# Mutating a minibinder against a DUF4288 domain-containing protein

The target is a DUF4288 domain-containing protein from Periweissella.

Target sequence: MHTYAITILNQTFIGDQPEPFFDVVTFLAELSENQTQDIVYLKKLATETQLMPNYDDGSGQMVTEKVAKILDVYELIDEVQFEGNPEVNSRQIVPAKPMDLDQFLATFYSDYVYEDDFKD

Starting binder sequence: MRKKPKIKLNLIPSPVVPPEVNRIMEERVQRKVNRLLDELDEDDELTVTQEILPDGTRIRTITIRYN

Folding the sequences together gives this model.
């Protein structure tokens, strides 16, 4: 088991409509080597770490957050003690031009997306 | 010890989305900050920064240091 910083891309929906922003979130986890390669497990873990997975926005509309991609899995040199999976950083990005998920990835993460190493 | 007070953020609206969308995004950031502040210890640090890139892309960053 080692400590990893997991960076994910989240999308937010109101009803079925995707919002024009993207959230890049980093949280900590203790993982085995096998778990670092298990994208289904990593997405399940990322979903469980969401602070606000769904809520009513006060107007009766349901806001939902979904995990779209595992962007990076980075092993920390030092082992840190923590409970759960604490978030350490998040970025809300509103692109200058409206983008769907594929366009966003091609613009901001064109060099490397961790999850893509595990596609068929 | 008393828990940290909730903070109202003065956020820079994005010029590229409708005002209603800006309000939703601002409310969401405020909710996240409030949720984080409720869970952090008084020694922990939460920082929010904002920038608009030359092309108009807006980035808001929340950083947490656990002490």
């Amino acid at each position: 088991m080692h400590t990893y910083a997991i960076t994910i891309l989240n999308q937010t929906f109101i009803g079925d409509q995707p919002e024009p922003f993207f959230d890049v979130v980093t949280f900590l986890a203790e993982l085995s080597e096998n778990q670092t390669q298990d994208i289904v497990y990593l997405k399940k873990l990322a979903t469980e770490t969401q602070l606000m997975p769904n809520y009513d926005d006060g107007s009766g509309q349901m806001v939902t957050e979904k995990v779209a991609k595992i962007l990076d899995v980075y092993e920390l040199i030092d082992e840190v003690q923590f409970e759960g999976n604490p978030e350490v950083n998040s970025r809300q990005i509103v692109p200058a031009k409206p983008m769907d998920l594929d366009q966003f990835l091609a613009t901001f993460y064109s060099d490397y997306v961790y999850e893509d190493d595990f596609k068929d | 010890m008393r828990k940290k007070p909730k903070i109202k953020l003065n956020l820079i609206p994005s010029p590229v989305v409708p005002p209603e969308v800006n309000r939703i995004m601002e409310e969401r950031v405020q909710r996240k900050v409030n949720r984080l502040l409720d869970e952090l210890d008084e020694d922990d640090e939460l920082t929010v920064t904002q920038e608009i890139l030359p092309d108009g892309t807006r980035i808001r960053t929340i950083t947490i240091r656990y002490n």

Every structure and binding effect here is a computed prediction, not a measurement.

## 1. K32T

Problem: Would K32T hurt how the binder sticks to the target?

Solution: Yes, it's predicted to hurt. On the binder's helix, K32 lies against target L51 and M52, forms a salt bridge with E87 and hydrogen-bonds to S90. The short, uncharged threonine only grazes M52. Binder R35 takes over the salt bridge, apparently without making up the loss. The starting design remains the running best.

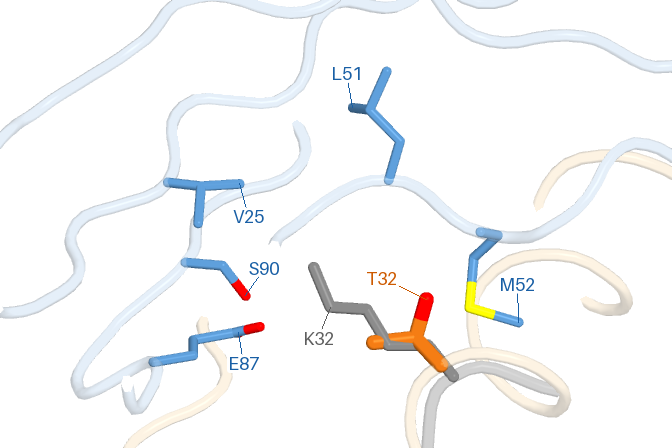
K32T, with the old side chain in gray, the new one in orange, and target V25, L51, M52, E87 and S90 in blue. The close-ups each come from a single predicted structure, whose polar contacts are dashed; the text counts only contacts that most of the models share.

## 2. V29E/I62M

Problem: Does V29E/I62M bind better or worse than the running best?

Solution: Neither; predicted binding is about the same. On the binder's helix, E29 gains a hydrogen bond to target Q92 but sits near the target's negatively charged D23, so the effects may cancel. On the binder's strand, M62 keeps the backbone hydrogen bond to target S90 and adds one to N89. Neither mutation is kept.

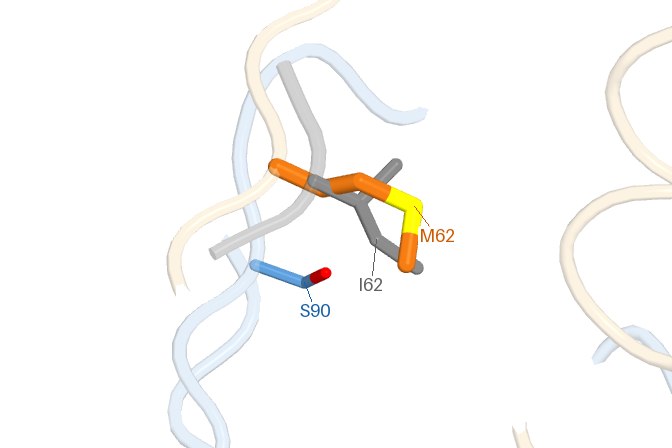
I62M beside target S90.

## 3. V16L/R60Q

Problem: Is binding diminished in the V16L/R60Q variant?

Solution: No, it is modeled as essentially unchanged. Leucine brings binder loop position 16 into fuller contact with target A96. Binder position 60 pairs with target Q92 through the backbone, which glutamine does just as arginine did. The running best stays.

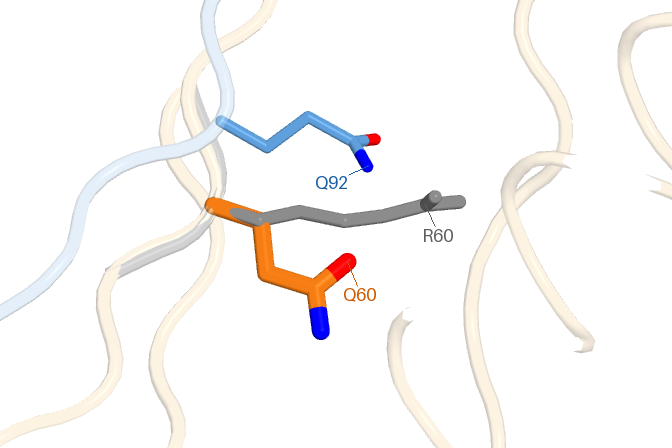
R60Q beside target Q92.

## 4. I62L

Problem: Does the I62L variant lose or gain affinity?

Solution: Neither gain nor loss is expected. Both residues make the same backbone hydrogen bond with target S90, a contact that needs no particular side-chain branching. The binder keeps I62.

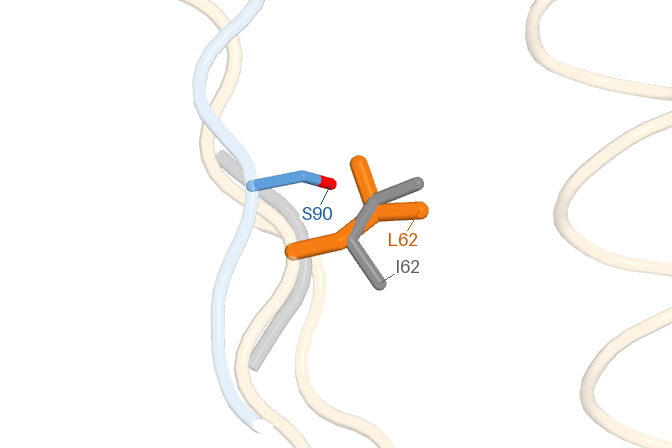
I62L with target S90.

## 5. E27K/I64F

Problem: Would E27K/I64F weaken the binder's hold?

Solution: Yes, the predicted loss is large. Binder helix position 27 gives up a glancing contact with target D57, while strand residue F64 retains isoleucine's backbone pairing and packing with target V88. Along the helix, binder R28, K32 and L36 lose contacts with target Y55, M52 and L51, respectively. The bulky ring may shift the helix, but the two mutations cannot be separated here. Both are dropped.

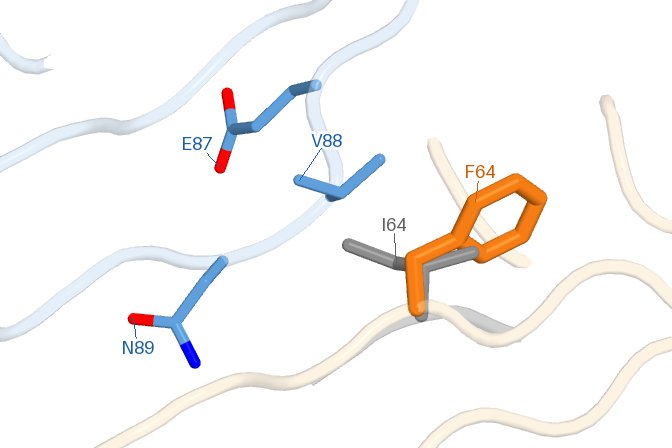
I64F with target E87, V88 and N89.

## 6. K8I

Problem: Is K8I a better or worse binder than the running best?

Solution: Neither; the prediction is about the same. This binder loop position makes no lasting contact with the target as lysine or isoleucine. A salt bridge appears elsewhere, between binder R23 and target D57, without evident benefit. K8 stays.

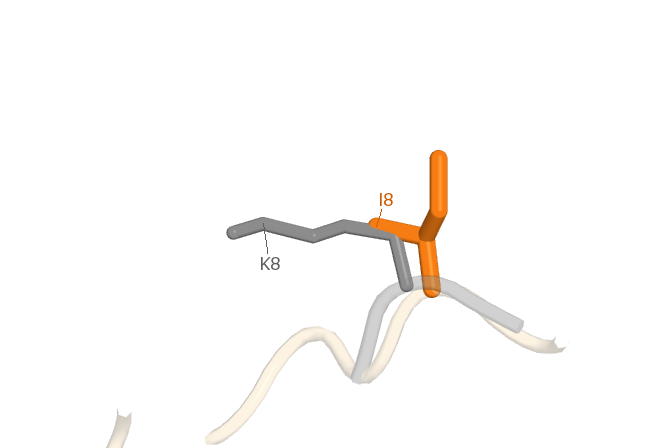
K8I, with no target residue near enough to show.

## 7. N10Q/S14D

Problem: Does N10Q/S14D diminish binding?

Solution: No, binding is expected to be much as before. Both positions lie in a binder loop: 10 has no stable target contact either way, and 14 loses only a faint touch on target V94. There is probably little here to disrupt, and neither mutation is carried forward.

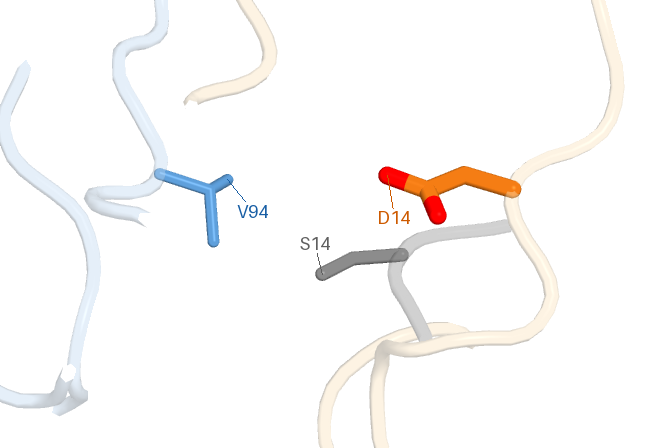
S14D near target V94.

## 8. I59M

Problem: Does I59M gain or lose affinity relative to the running best?

Solution: Computed affinity holds level. On the binder's strand, methionine rests against target R91 and I93 just as isoleucine does, suggesting that either hydrophobic side chain can cover this patch. I59 stays.

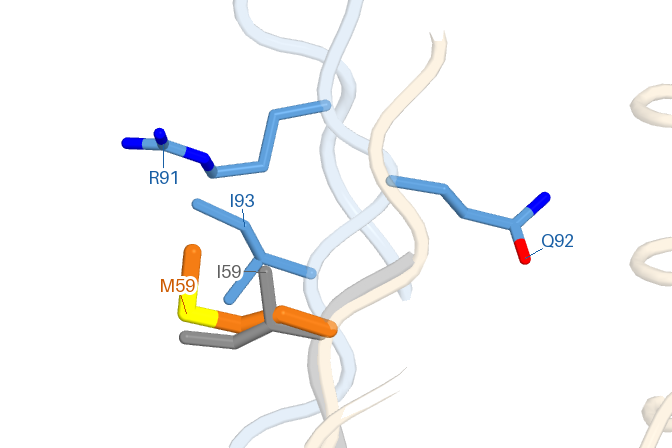
I59M with target R91, Q92 and I93.

## 9. V29L/R60V

Problem: Would V29L/R60V hurt binding?

Solution: No, it is actually predicted to help. Binder V29 hardly reaches target Q92, whereas the longer leucine packs against it. Binder V60 preserves the backbone pairing with Q92, and valine generally suits a strand. Elsewhere, binder V17 meets target V94, and binder R28 moves away from target T12 and M52 toward D57 and a salt bridge with E19. Either mutation, or both, could be responsible. This variant becomes the running best.

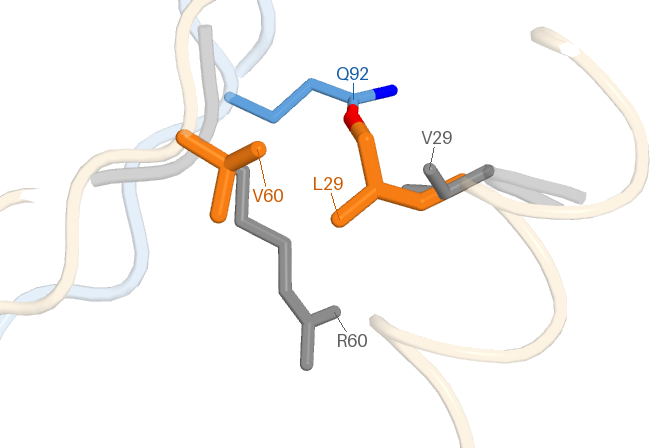
V29L and R60V around target Q92.

## 10. M25A

Problem: Does the M25A variant bind the target better or worse than the running best?

Solution: Better; predicted binding improves. On the binder's helix, M25 contacts target F21, Q92 and V94. Alanine keeps the F21 contact and hydrogen-bonds to Q92 through its backbone, while neighboring binder I24 also reaches F21. The smaller side chain may let the helix settle closer to the target. M25A joins V29L/R60V in the running best.

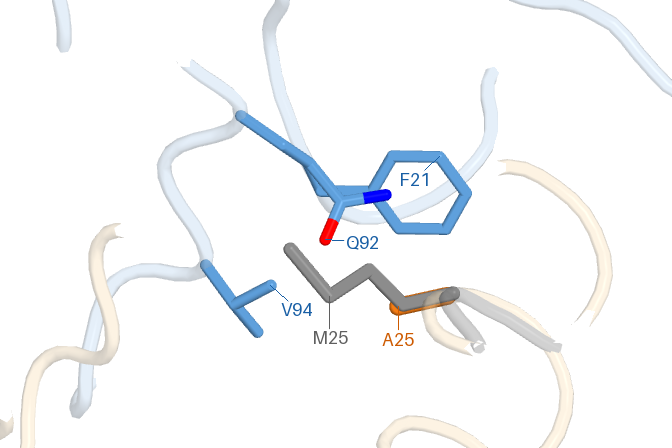
M25A with target F21, Q92 and V94.

## 11. R28Y/R35M

Problem: Is binding diminished in the R28Y/R35M variant?

Solution: Yes, it is predicted to be diminished. Binder R28 forms salt bridges with target E19 and D57. Tyrosine instead packs against target T12, F21 and M52 and hydrogen-bonds to D23 and E65, while binder I24 and A25 lose touch with F21. Binder position 35 contacts target L51 and M52 either way. Removing positive charge near acidic residues is a plausible cost, though neither mutation is tested alone. Both arginines stay.

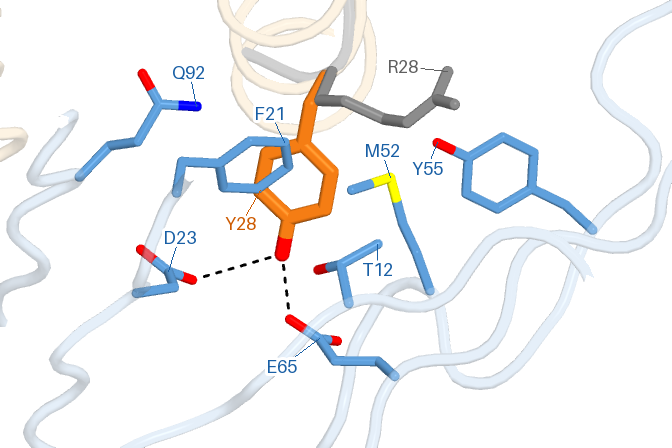
R28Y among target T12, F21, D23, M52, Y55, E65 and Q92.

## 12. L36P/I62F

Problem: Does the L36P/I62F variant lose or gain affinity?

Solution: It is expected to lose affinity. Proline removes binder L36's contact with target L51. Binder R35 also leaves L51, and binder K32 loses its salt bridge to target E87. On the strand, F62 keeps its backbone pairing and adds contacts with target N89 and S90. Proline's tendency to disrupt helices is the likelier cause, although the phenylalanine may contribute. Neither is kept.

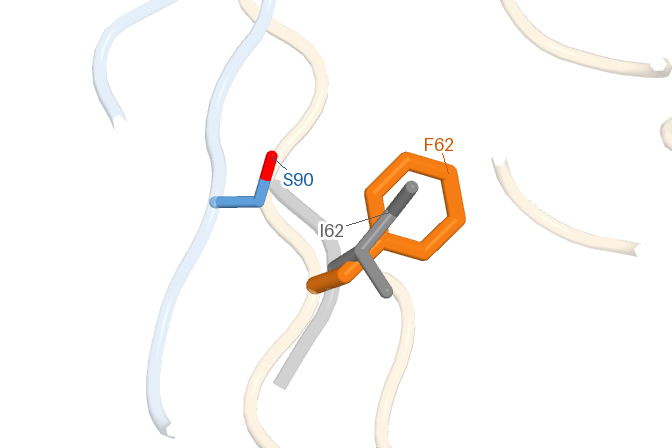
I62F beside target S90.

## 13. V17F

Problem: Would V17F hurt how the binder sticks?

Solution: No, the prediction shows no real effect. In this binder loop, valine touches target V94, and phenylalanine extends the contact to P95 and A96. However, binder I24 and A25 come away from target F21, which may offset the gain. V17 stays.

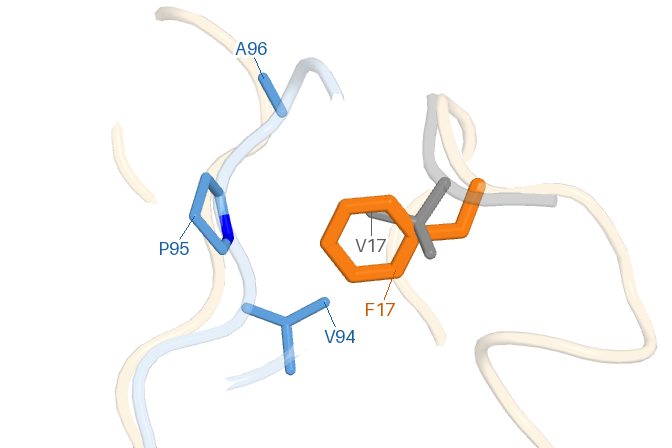
V17F with target V94, P95 and A96.

## 14. A25L/G56Y

Problem: Does A25L/G56Y bind better or worse than the running best?

Solution: Worse; modeled binding drops. Binder L25 touches target F21, Q92 and V94, as methionine did, and lacks alanine's backbone hydrogen bond to Q92. Binder I24 loses target F21, and binder R28 loses its salt bridge to target E19. On the binder's strand, Y56 only skims the target, much like glycine. Bulk at 25 is the likelier culprit given the M25A result, but G56Y is not ruled out. Both are dropped.

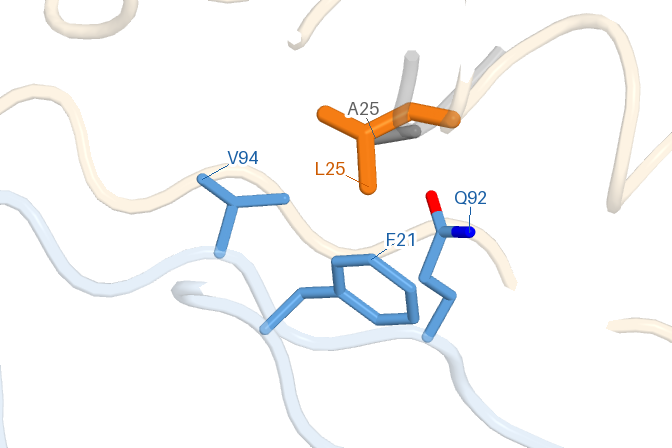
A25L with target F21, Q92 and V94.

## 15. I64M

Problem: Is binding reduced in the I64M variant?

Solution: No, it is predicted to be about the same. Methionine preserves the binder strand's backbone pairing and packing with target V88, and also touches E87 and N89. A flexible side chain seems to fit here, though the extra contacts bring no clear advantage. I64 stays.

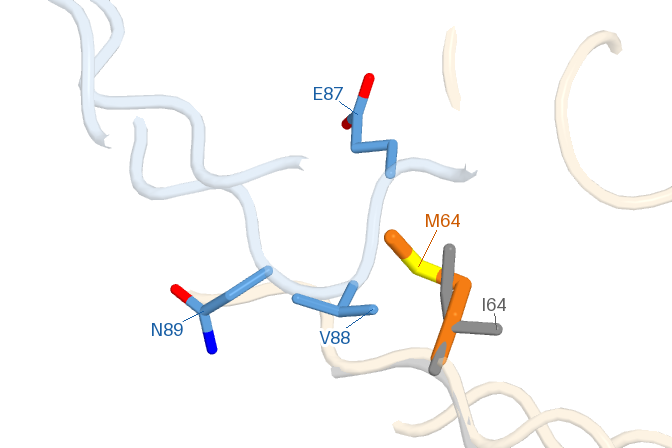
I64M with target E87, V88 and N89.

## 16. V60T/I62L

Problem: Does affinity rise or fall with V60T/I62L?

Solution: Neither, by the prediction. Binder positions 60 and 62 keep their backbone hydrogen bonds to target Q92 and S90. Threonine is branched like valine and leucine matches isoleucine in size, so the strand probably changes little. The running best stands.

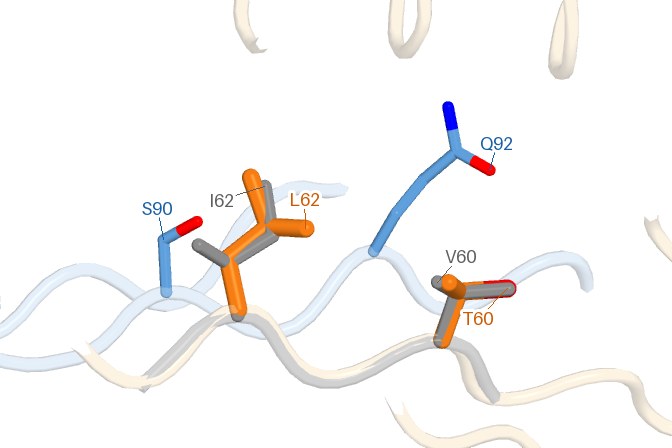
V60T and I62L with target S90 and Q92.

## 17. I62E

Problem: Would I62E hurt binding?

Solution: No, little effect is expected. Glutamate keeps the binder's backbone pairing with target S90, packs against it, and adds hydrogen bonds to S90 and N89. It also brings a negative charge close to target E87, which may cancel those gains. The mutation is not kept.

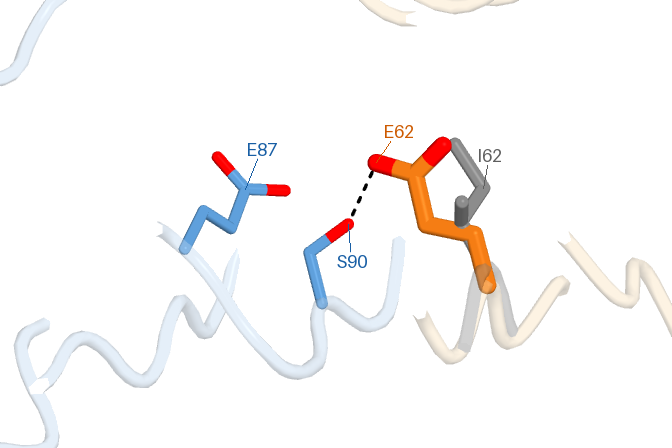
I62E with target E87 and S90.

## 18. K32M/R35F

Problem: Is K32M/R35F a better or worse binder than the running best?

Solution: Worse; predicted binding falls. Binder M32 still touches target M52 but cannot replace lysine's salt bridge to E87 or hydrogen bond to S90. Binder F35 keeps target L51 and loses M52, and binder R28 loses its salt bridges too. Together with K32T, this suggests that lysine's charged tip matters, although R35F may share the blame. Neither is carried forward.

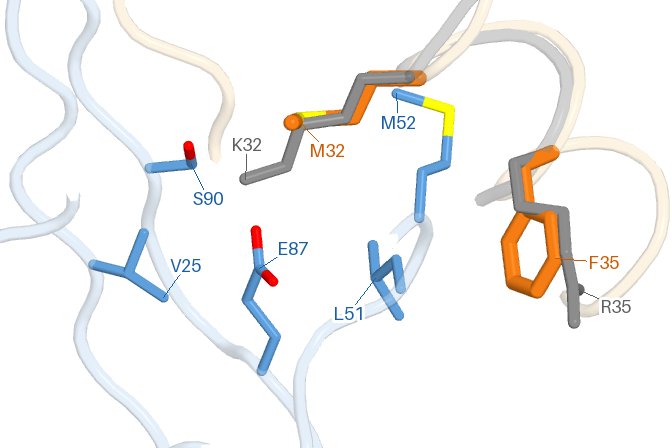
K32M and R35F with target V25, L51, M52, E87 and S90.

## What this target wants from a binder

The best design overall is M25A/V29L/R60V. It is predicted to bind far better than the starting design, with a confidently modeled interface.

Final binder sequence: MRKKPKIKLNLIPSPVVPPEVNRIAEERLQRKVNRLLDELDEDDELTVTQEILPDGTRIVTITIRYN

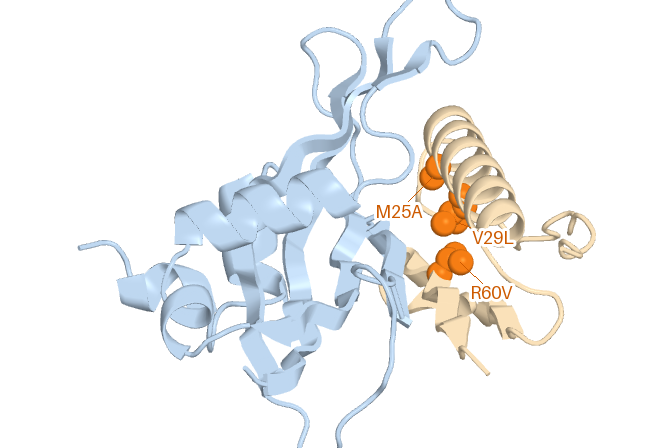
The final complex, with the target in pale blue, the binder in pale orange and the side chains that differ from the start as orange spheres.

The predictions favor a binder that pairs a strand with the target and lays a helix alongside. Binder R58, V60, I62 and I64 make backbone hydrogen bonds with target V94, Q92, S90 and V88, respectively. That reliance on backbone may explain why positions 60 and 62 tolerate varied side chains. Isoleucine or methionine serves at 59 and 64. At the ends of this stretch, binder T57 meets target P95 and F108, and binder Y66 covers target P86 through V88, though neither position is varied here.

On the helix, the predictions favor a small residue at 25, next to target F21, and leucine at 29 against target Q92, in combination with valine at 60. They also favor long, positive side chains facing acidic ones: binder K32 for target E87 and, less certainly, binder R28 for target E19 and D57. Binder R31, R35 and L36 cover the target patch formed by L51, M52 and Y55.

The changes to avoid, by these predictions, are bulk at 25, loss of the charge at 32, and probably loss of the charge at 28 or a proline at 36. The E27K/I64F pair is especially costly. Extra contacts alone, as with V17F and I64M, are not enough to improve predicted binding.